# Reading the surface of MbtK with a nanobody

A binder at this site on the Streptomyces lysine N-acyltransferase MbtK faced a mixed chemical problem. Leucines, prolines and alanines offered nonpolar surface to cover, but among them lay arginines and aspartates, which are costly to strip of water unless they receive a polar partner.

The target sequence: MHMGTGEEYRAPAPSGAAGEQETVELPAPPAPPRTPSGPPGGDLLDGVPDWGPAAVADGPVRRSLRLRPVRPQSDLPLLTAWFGGPAAEFWEPPRDPAERLAALLSGDGREVPCLGLLDGAPAGYWELYRADLSVLAGRFPCLPHDTGMRVLLAPALARRPGPAAALLAAAGELVLHSRPACRRVLAAPDVRDGAVVTAHHRAGFRTVTELTAEAVTGAGAGGRTSPARRIAVLVRER

The starting nanobody, 113 residues long: DVQLVESGGGLVQPGGSLRLSCAASESISDDDAMAWYRQGPGEQRELVAVIYGGGLTDYADSVKGRFTISRDNAKNMVYLLMSNLRPEDTAVYYCNRIFDGPWGQGTQVTVSS

Co-folded model of the target and the binder:
């Protein structure tokens, strides 16, 4: 997927983080599946079958965003291309995308890989997760039902700050509308990804802190520890 | 904003074929995603087909196997080859660069006996 020409994203706005900066390691995959404490899918994200629509407002044309779980058999070629392309520079792509997607889709609903559809056309890849039930919760004071999103925008969109911000704003609205108990949407992009950080700021997220994180590449027995990197913890409140 | 002009619509009998063309006023980047949408009478505009940089395509279920989207970046053109047309394919067809501005005028396709 290509994005039309436009300005490169500029560096993020000056940090306004509220908390102390700490070194935090984010190495672990989500906890193993556990027996749900209530009805299946109650508090978890396993009920993200088709969220939307949400209005995407960018200029005079209004478009509609929907989020649905990834369908590996049909979505994998596109996602493989996106993870191999320039928009994924600071995203840690899975070593085996098909295996990662299968693992996430068979999980306990704490993390769901989703495809974003802009008027039906794939526009980005989201990993939605219960931030309060993730490794982030041990490193950042999460509230109950805090919902995180990790986003890989389609290449055609990623280099266009107005459309990118509009899409991220719509995704934030979808999360808040679809999860009434959720008061905050979180993102944790690499601080070096100035374009993505700036797009989130324009979408109503604010930087509340930066953390030093260590990511694991490769799943299962073959995983390797990545070099330490810094993430910006971004929050959008209801 | 790039201007996109649709053409090639017309009246055709069921089972017939048409090729729609979309001419861009400026160069289409290899990275751009280009799409055809349609809007039937009293209906909302819906995606018909999309072609991404690198040539990956996707289609609405209602047209799979009958329609083919293609692009020629050297000529700044996008095409929609429609085969085995049905009355329910009657609509105004719009070409769009995904994430871009206003819709154009479109081109009318009418499938009737």
């Amino acid at each position: 997927m290509h994005m039309g020409t436009g300005e490169e994203y500029r560096a993020p706005a000056p940090s306004g983080a509220a908390g102390e900066q700490e070194t935090v390691e984010l190495p672990a995959p989500p906890a193993p599946p556990r027996t749900p404490s209530g009805p299946p899918g109650g508090d978890l994200l396993d009920g993200v079958p088709d969220w939307g629509p949400a209005a995407v407002a960018d200029g005079p044309v209004r478009r509609s965003l929907r989020l649905r779980p990834v369908r590996p058999q049909s979505d994998l070629p596109l996602l493989t291309a996106w993870f191999g392309g320039p928009a994924a520079e600071f995203w840690e792509p899975p070593r085996d995308p098909a295996e990662r997607l299968a693992a996430l889709l068979s999980g306990d609903g704490r993390e769901v890989p989703c495809l974003g559809l802009l008027d039906g056309a794939p526009a980005g890849y989201w990993e939605l997760y219960r931030a309060d039930l993730s490794v982030l919760a041990g490193r950042f004071p999460c509230l109950p039902h805090d919902t995180g999103m990790r986003v890989l925008l389609a290449p055609a969109l990623a280099r266009r700050p107005g459309p990118a911000a509009a899409l991220l704003a719509a995704a934030g609205e979808l999360v808040l509308h679809s999860r009434p108990a959720c008061r905050r949407v979180l993102a944790a992009p690499d601080v070096r990804d100035g374009a993505v950080v700036t797009a989130h700021h324009r979408a109503g997220f604010r930087t509340v802190t930066e953390l030093t994180a260590e990511a694991v590449t490769g799943a299962g027995a073959g995983g390797r520890t990545s070099p330490a990197r810094r993430i910006a913890v971004l929050v959008r409140e209801r | 904003d790039v201007q996109l002009v649709e053409s090639g619509g017309g009246l055709v009998q069921p089972g017939g074929s048409l090729r729609l063309s979309c001419a861009a006023s400026e160069s289409i980047s290899d990275d751009d995603a280009m799409a055809w949408y349609r809007q039937g009478p009293g209906e909302q505009r819906e995606l018909v087909a999309v072609i991404y940089g690198g040539g990956l395509t996707d289609y609405a279920d209602s047209v799979k196997g009958r329609f083919t989207i293609s692009r020629d970046n050297a000529k700044n053109m996008v095409y929609l080859l429609m085969s085995n047309l049905r009355p329910e394919d009657t609509a105004v067809y719009y070409c769009n660069r995904i994430f871009d501005g206003p819709w154009g005028q479109g081109t009318q396709v009418t499938v009737s006996s």

All structures and binding outcomes described here were computed, and none came from an experiment. Residues are numbered sequentially along each chain, not by an antibody convention. Each step was compared with the parent sequence, meaning the best design up to that point.

## CDR3 beside a target strand

The first step put serine in place of Pro102, a CDR3 residue that rested on the target's Val61. The predicted effect was negative, and the parent sequence was retained. The variant had no reliable pose. Proline both restricts the backbone and presents a nonpolar ring, and losing either property may have mattered.

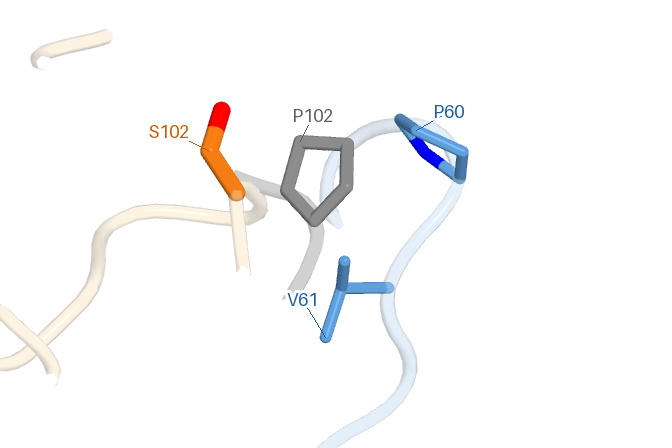
Serine in place of Pro102, overlaid on the earlier design's pose near target Pro60 and Val61, with the old side chain gray, the new one orange and target residues blue. The close-ups each come from a single predicted structure, whose polar contacts are dashed; the discussion ignores those that don't recur across predictions.

## CDR1 and the target's 156–159 segment

The next step tried isoleucine in place of Asp31, which formed a salt bridge with the target's Arg159. Predicted binding was essentially unchanged, so the edit was not kept. Ile31 lay against the same arginine, whose side chain has a hydrocarbon stretch as well as a charged tip. Nonpolar contact apparently compensated for the lost ion pair.

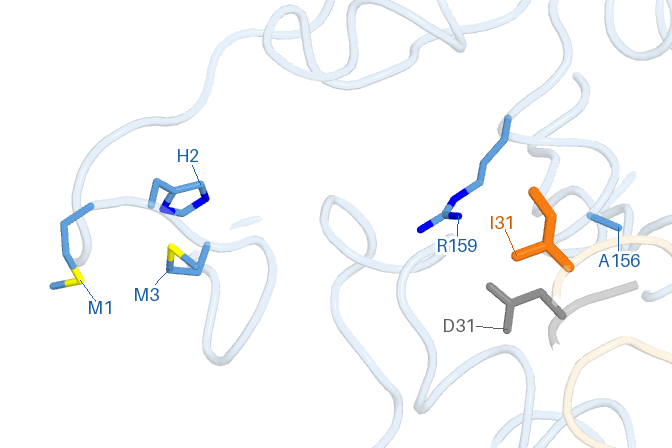
Isoleucine in place of Asp31, with target Ala156, Arg159 and Met1 to Met3.

Threonine in place of Asp32 altered a neighbor that had no consistent contact with the target. Predicted binding was sharply reduced, and the aspartate stayed. No dependable pose emerged, and the contacts did not explain the loss, although a role in shaping the loop was possible.

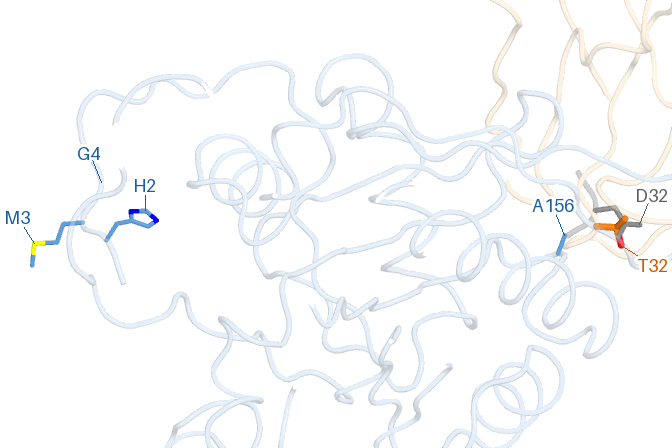
Threonine in place of Asp32, with target His2, Met3, Gly4 and Ala156.

Isoleucine in place of Ala33 enlarged a side chain that only grazed the target's Ala156. The predicted effect was strongly positive, and the variant became the parent sequence. Ile33 reached target Leu157. Elsewhere, binder Asp32 gained a salt bridge to Arg159, and binder Phe99 picked up target Val56 and Asp58 while leaving Ala123. Binder Leu47 lost touch with Gly120, and binder Arg97 no longer sat near the like charge of Arg160. The larger side chain probably filled a nonpolar gap and let the surrounding loops settle differently.

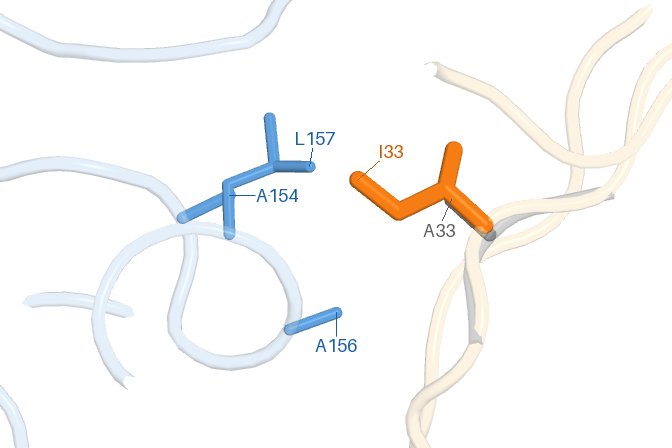
Isoleucine in place of Ala33, with the old binder overlaid on the new pose beside target Ala154, Ala156 and Leu157.

Another step combined alanine in place of Ser29 with asparagine in place of Asp31. The serine had brushed target Arg159, while the aspartate paired with that arginine and lay against Ala156. Predicted binding was greatly reduced, and neither edit was kept. The model could not place the variant with confidence. Loss of charge may have contributed, but isoleucine had been tolerated at 31 in an earlier parent, and the two edits were not tested separately.

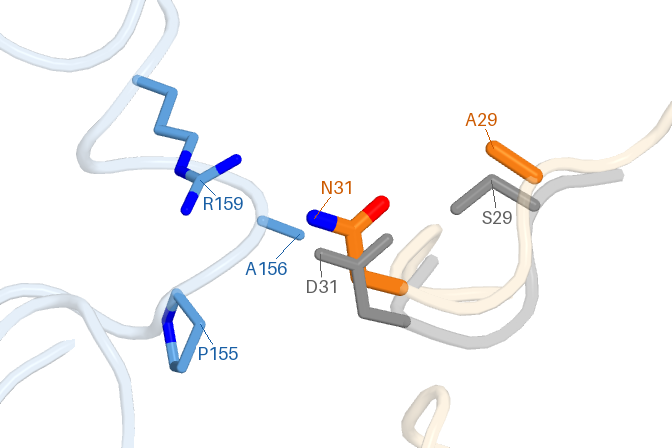
Alanine in place of Ser29 and asparagine in place of Asp31, with target Pro155, Ala156 and Arg159.

## Nonpolar contacts across the three loops

Leucine in place of Ile33 came together with glutamate in place of Leu56, in CDR2. The old side chains had touched target Leu157 and target Pro77 and Leu78, respectively. The predicted effect was strongly negative, leaving the parent sequence as it was. No trustworthy pose was found. A carboxylate would suit the nonpolar patch at Leu78 poorly, and leucine branches differently from isoleucine, so either edit could have been responsible.

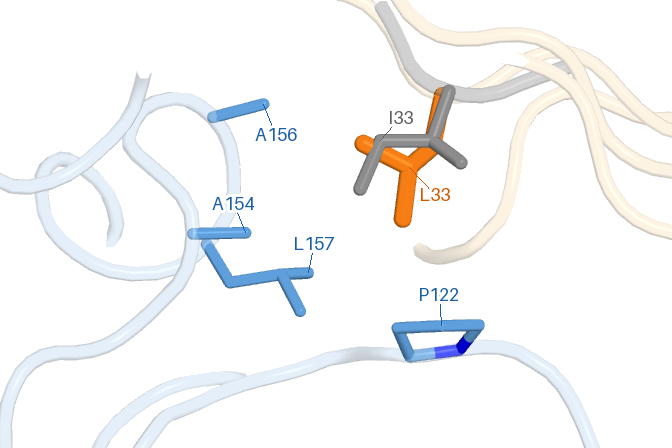
Leucine in place of Ile33, with target Pro122, Ala154, Ala156 and Leu157.

The following step paired asparagine in place of the binder's Asp58 with lysine in place of Phe99. The aspartate had only skimmed target Pro122. The phenylalanine sat among the target's Val56, Asp58, Leu118, Leu157, Pro163, Ala166 and Leu167, and its backbone hydrogen-bonded to Arg160. Predicted binding was much reduced, and both edits were dropped. The variant lacked a reliable pose. A positive charge in a largely nonpolar pocket near Arg160 was a plausible cause, though the asparagine could not be excluded.

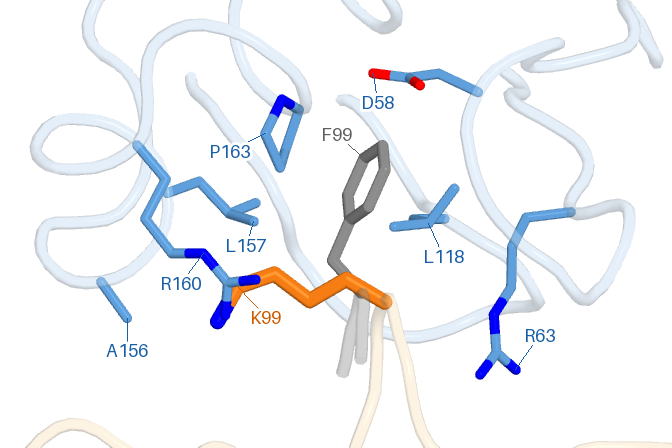
Lysine in place of Phe99, with target Asp58, Arg63, Leu118, Ala156, Leu157, Arg160 and Pro163.

Isoleucine in place of Leu56 changed the branching of the side chain that met target Pro77 and Leu78. Predicted binding was improved, and the edit entered the parent sequence. Ile56 held only Leu78, but the binder's framework gained contacts, Leu47 with target Gly120 and Trp103 with target Val61. The benefit may have come from a better seating of the whole nanobody.

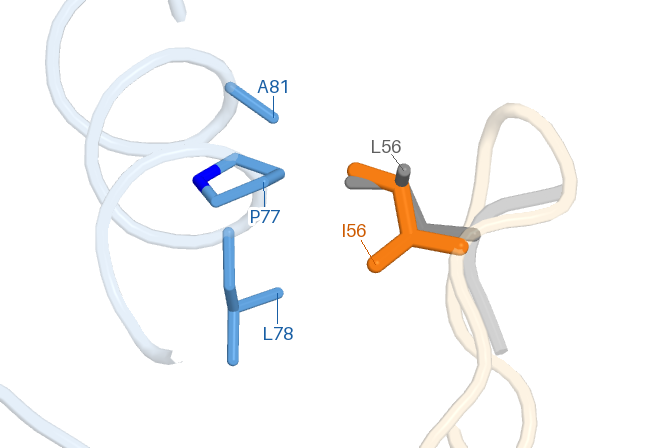
Isoleucine in place of Leu56, with target Pro77, Leu78 and Ala81.

Proline in place of Tyr52 removed a CDR2 side chain that lay against target Leu78 and Pro122 and hydrogen-bonded to the backbone of the latter. The predicted effect was strongly negative, so tyrosine remained. Pro52 kept only the Leu78 contact, with binder Val50 now touching Pro122. Binder Gly101 lost its backbone bond to target Asp58, and binder Trp103 left Val61. Proline could supply neither the reach nor the hydroxyl of tyrosine, and it may also have strained the loop.

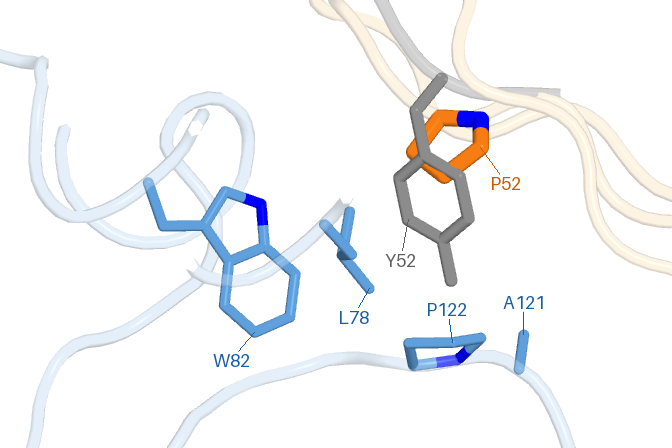
Proline in place of Tyr52, with target Leu78, Trp82, Ala121 and Pro122.

Glutamate in place of Phe99 put an acid at the position that occupied the pocket around target Leu118, Leu157 and Leu167. Predicted binding was about the same, and the parent sequence kept its phenylalanine. Glu99 touched target Ala156, Leu157 and Arg160 and formed a salt bridge with that arginine, as did binder Asp32. Meanwhile, binder Ile33 lost Leu157, and the backbone bonds from binder Asp100 and Gly101 to target Asp58 disappeared. Ion pairing seemed to offset the lost packing, an option that lysine would not have had with Arg160.

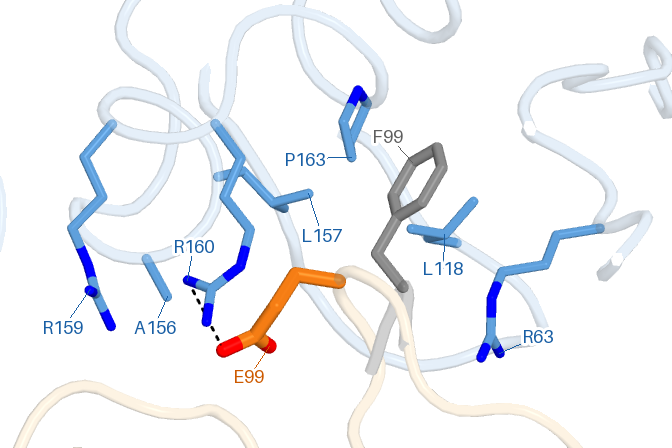
Glutamate in place of Phe99, with target Arg63, Leu118, Ala156, Leu157, Arg159, Arg160 and Pro163.

Alanine in place of Ile33 restored the starting residue where isoleucine had been touching target Leu157. Predicted binding was sharply reduced, and isoleucine was retained. Ala33 again only grazed Ala156, binder Arg97 returned to the vicinity of target Arg160, and the CDR3 backbone bonds to target Asp58 were lost. New contacts from binder Ile98 to Leu157 and binder Tyr52 to Trp82 evidently did not compensate. The reversal supported the inference that bulk at 33 helped to position CDR3.

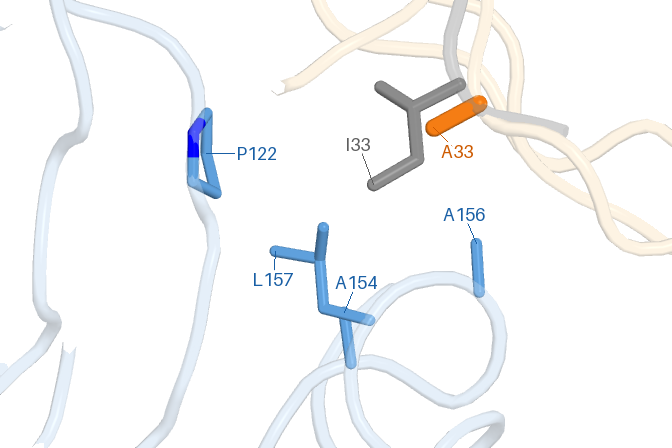
Alanine in place of Ile33, with target Pro122, Ala154, Ala156 and Leu157.

## CDR2 beside the target's Pro122

One step introduced aspartate in place of Gly55 and isoleucine in place of the binder's Asp58. The glycine had no persistent target contact, and the old aspartate scarcely reached target Pro122. The predicted effect was positive, and both edits were carried forward. Ile58 settled against Pro122, while Asp55 made no steady contact. Binder Tyr52 gained target Trp82, and binder Trp103 lost Val61. A hydrocarbon side chain against the proline ring was the likelier explanation, but neither edit was tested alone.

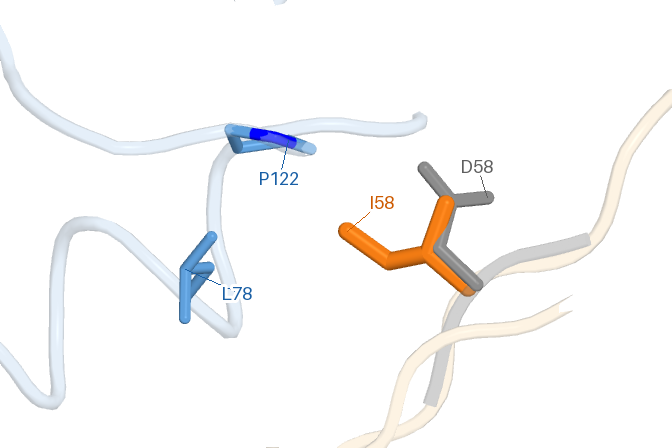
Isoleucine in place of the binder's Asp58, with target Leu78 and Pro122.

## The margins of the interface

Lysine in place of Arg97 exchanged a CDR3 residue that had no stable target contact in this parent. Predicted binding was effectively unchanged, and arginine stayed. The lysine also found no partner, as might be expected when charge was conserved away from the target surface.

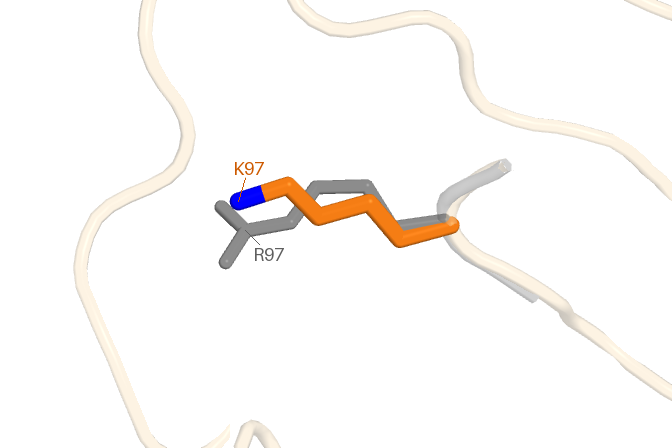
Lysine in place of Arg97, with no target residue close enough to be drawn.

Glutamate in place of Ser29 added a negative charge where serine had lightly touched target Arg159. The predicted effect was neutral, and the edit was not adopted. Glu29 likewise only brushed the arginine, perhaps because binder Asp31 and Asp32 already paired with it.

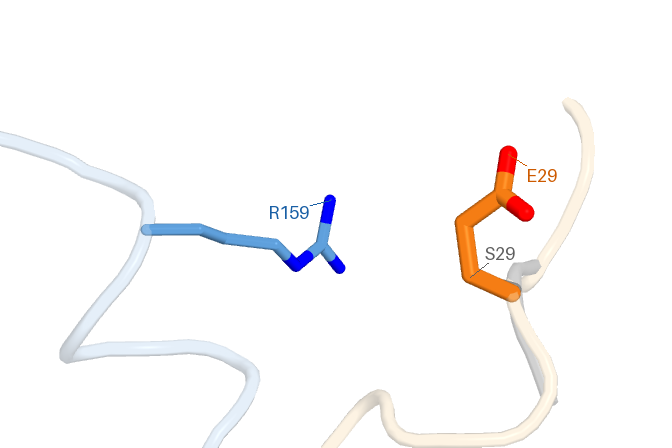
Glutamate in place of Ser29, with target Arg159.

## What the site favored

The best design carried Ile33, Asp55, Ile56 and Ile58. Its predicted binding was greatly improved over the start, and its interface was modelled with confidence.

Its sequence: DVQLVESGGGLVQPGGSLRLSCAASESISDDDIMAWYRQGPGEQRELVAVIYGGDITIYADSVKGRFTISRDNAKNMVYLLMSNLRPEDTAVYYCNRIFDGPWGQGTQVTVSS

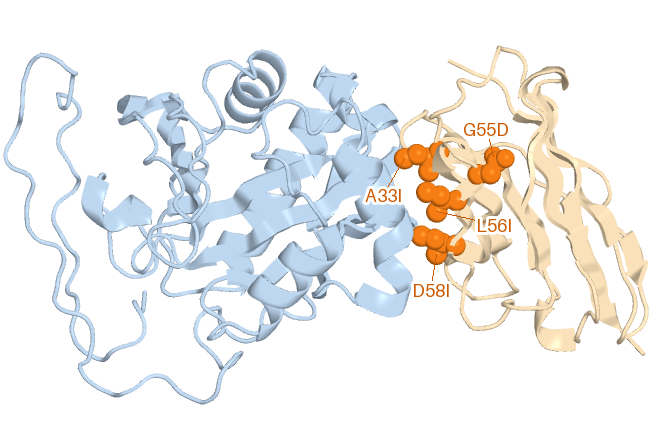
The whole final complex, with the target pale blue, the binder pale orange and the side chains that differ from the start as orange spheres.

The predictions favored nonpolar side chains of suitable shape on the target's nonpolar patches: isoleucine at binder position 33 against Leu157, at 56 against Leu78 and, less certainly, at 58 against Pro122. They also favored keeping binder Tyr52, which spanned Leu78, Trp82 and Pro122, and binder Pro102 against Val61. Binder position 99 accepted either phenylalanine in the pocket or glutamate paired with target Arg160. Near target Arg159, binder Asp32 was worth preserving, whereas position 31 tolerated isoleucine and an extra acid at 29 added nothing evident.

The single edits to avoid were alanine at 33, threonine at 32, proline at 52 and serine at 102. Lysine at 99 and glutamate at 56 were chemically suspect, but like alanine at 29, asparagine at 31 or 58 and leucine at 33, they were disfavored only as members of a pair.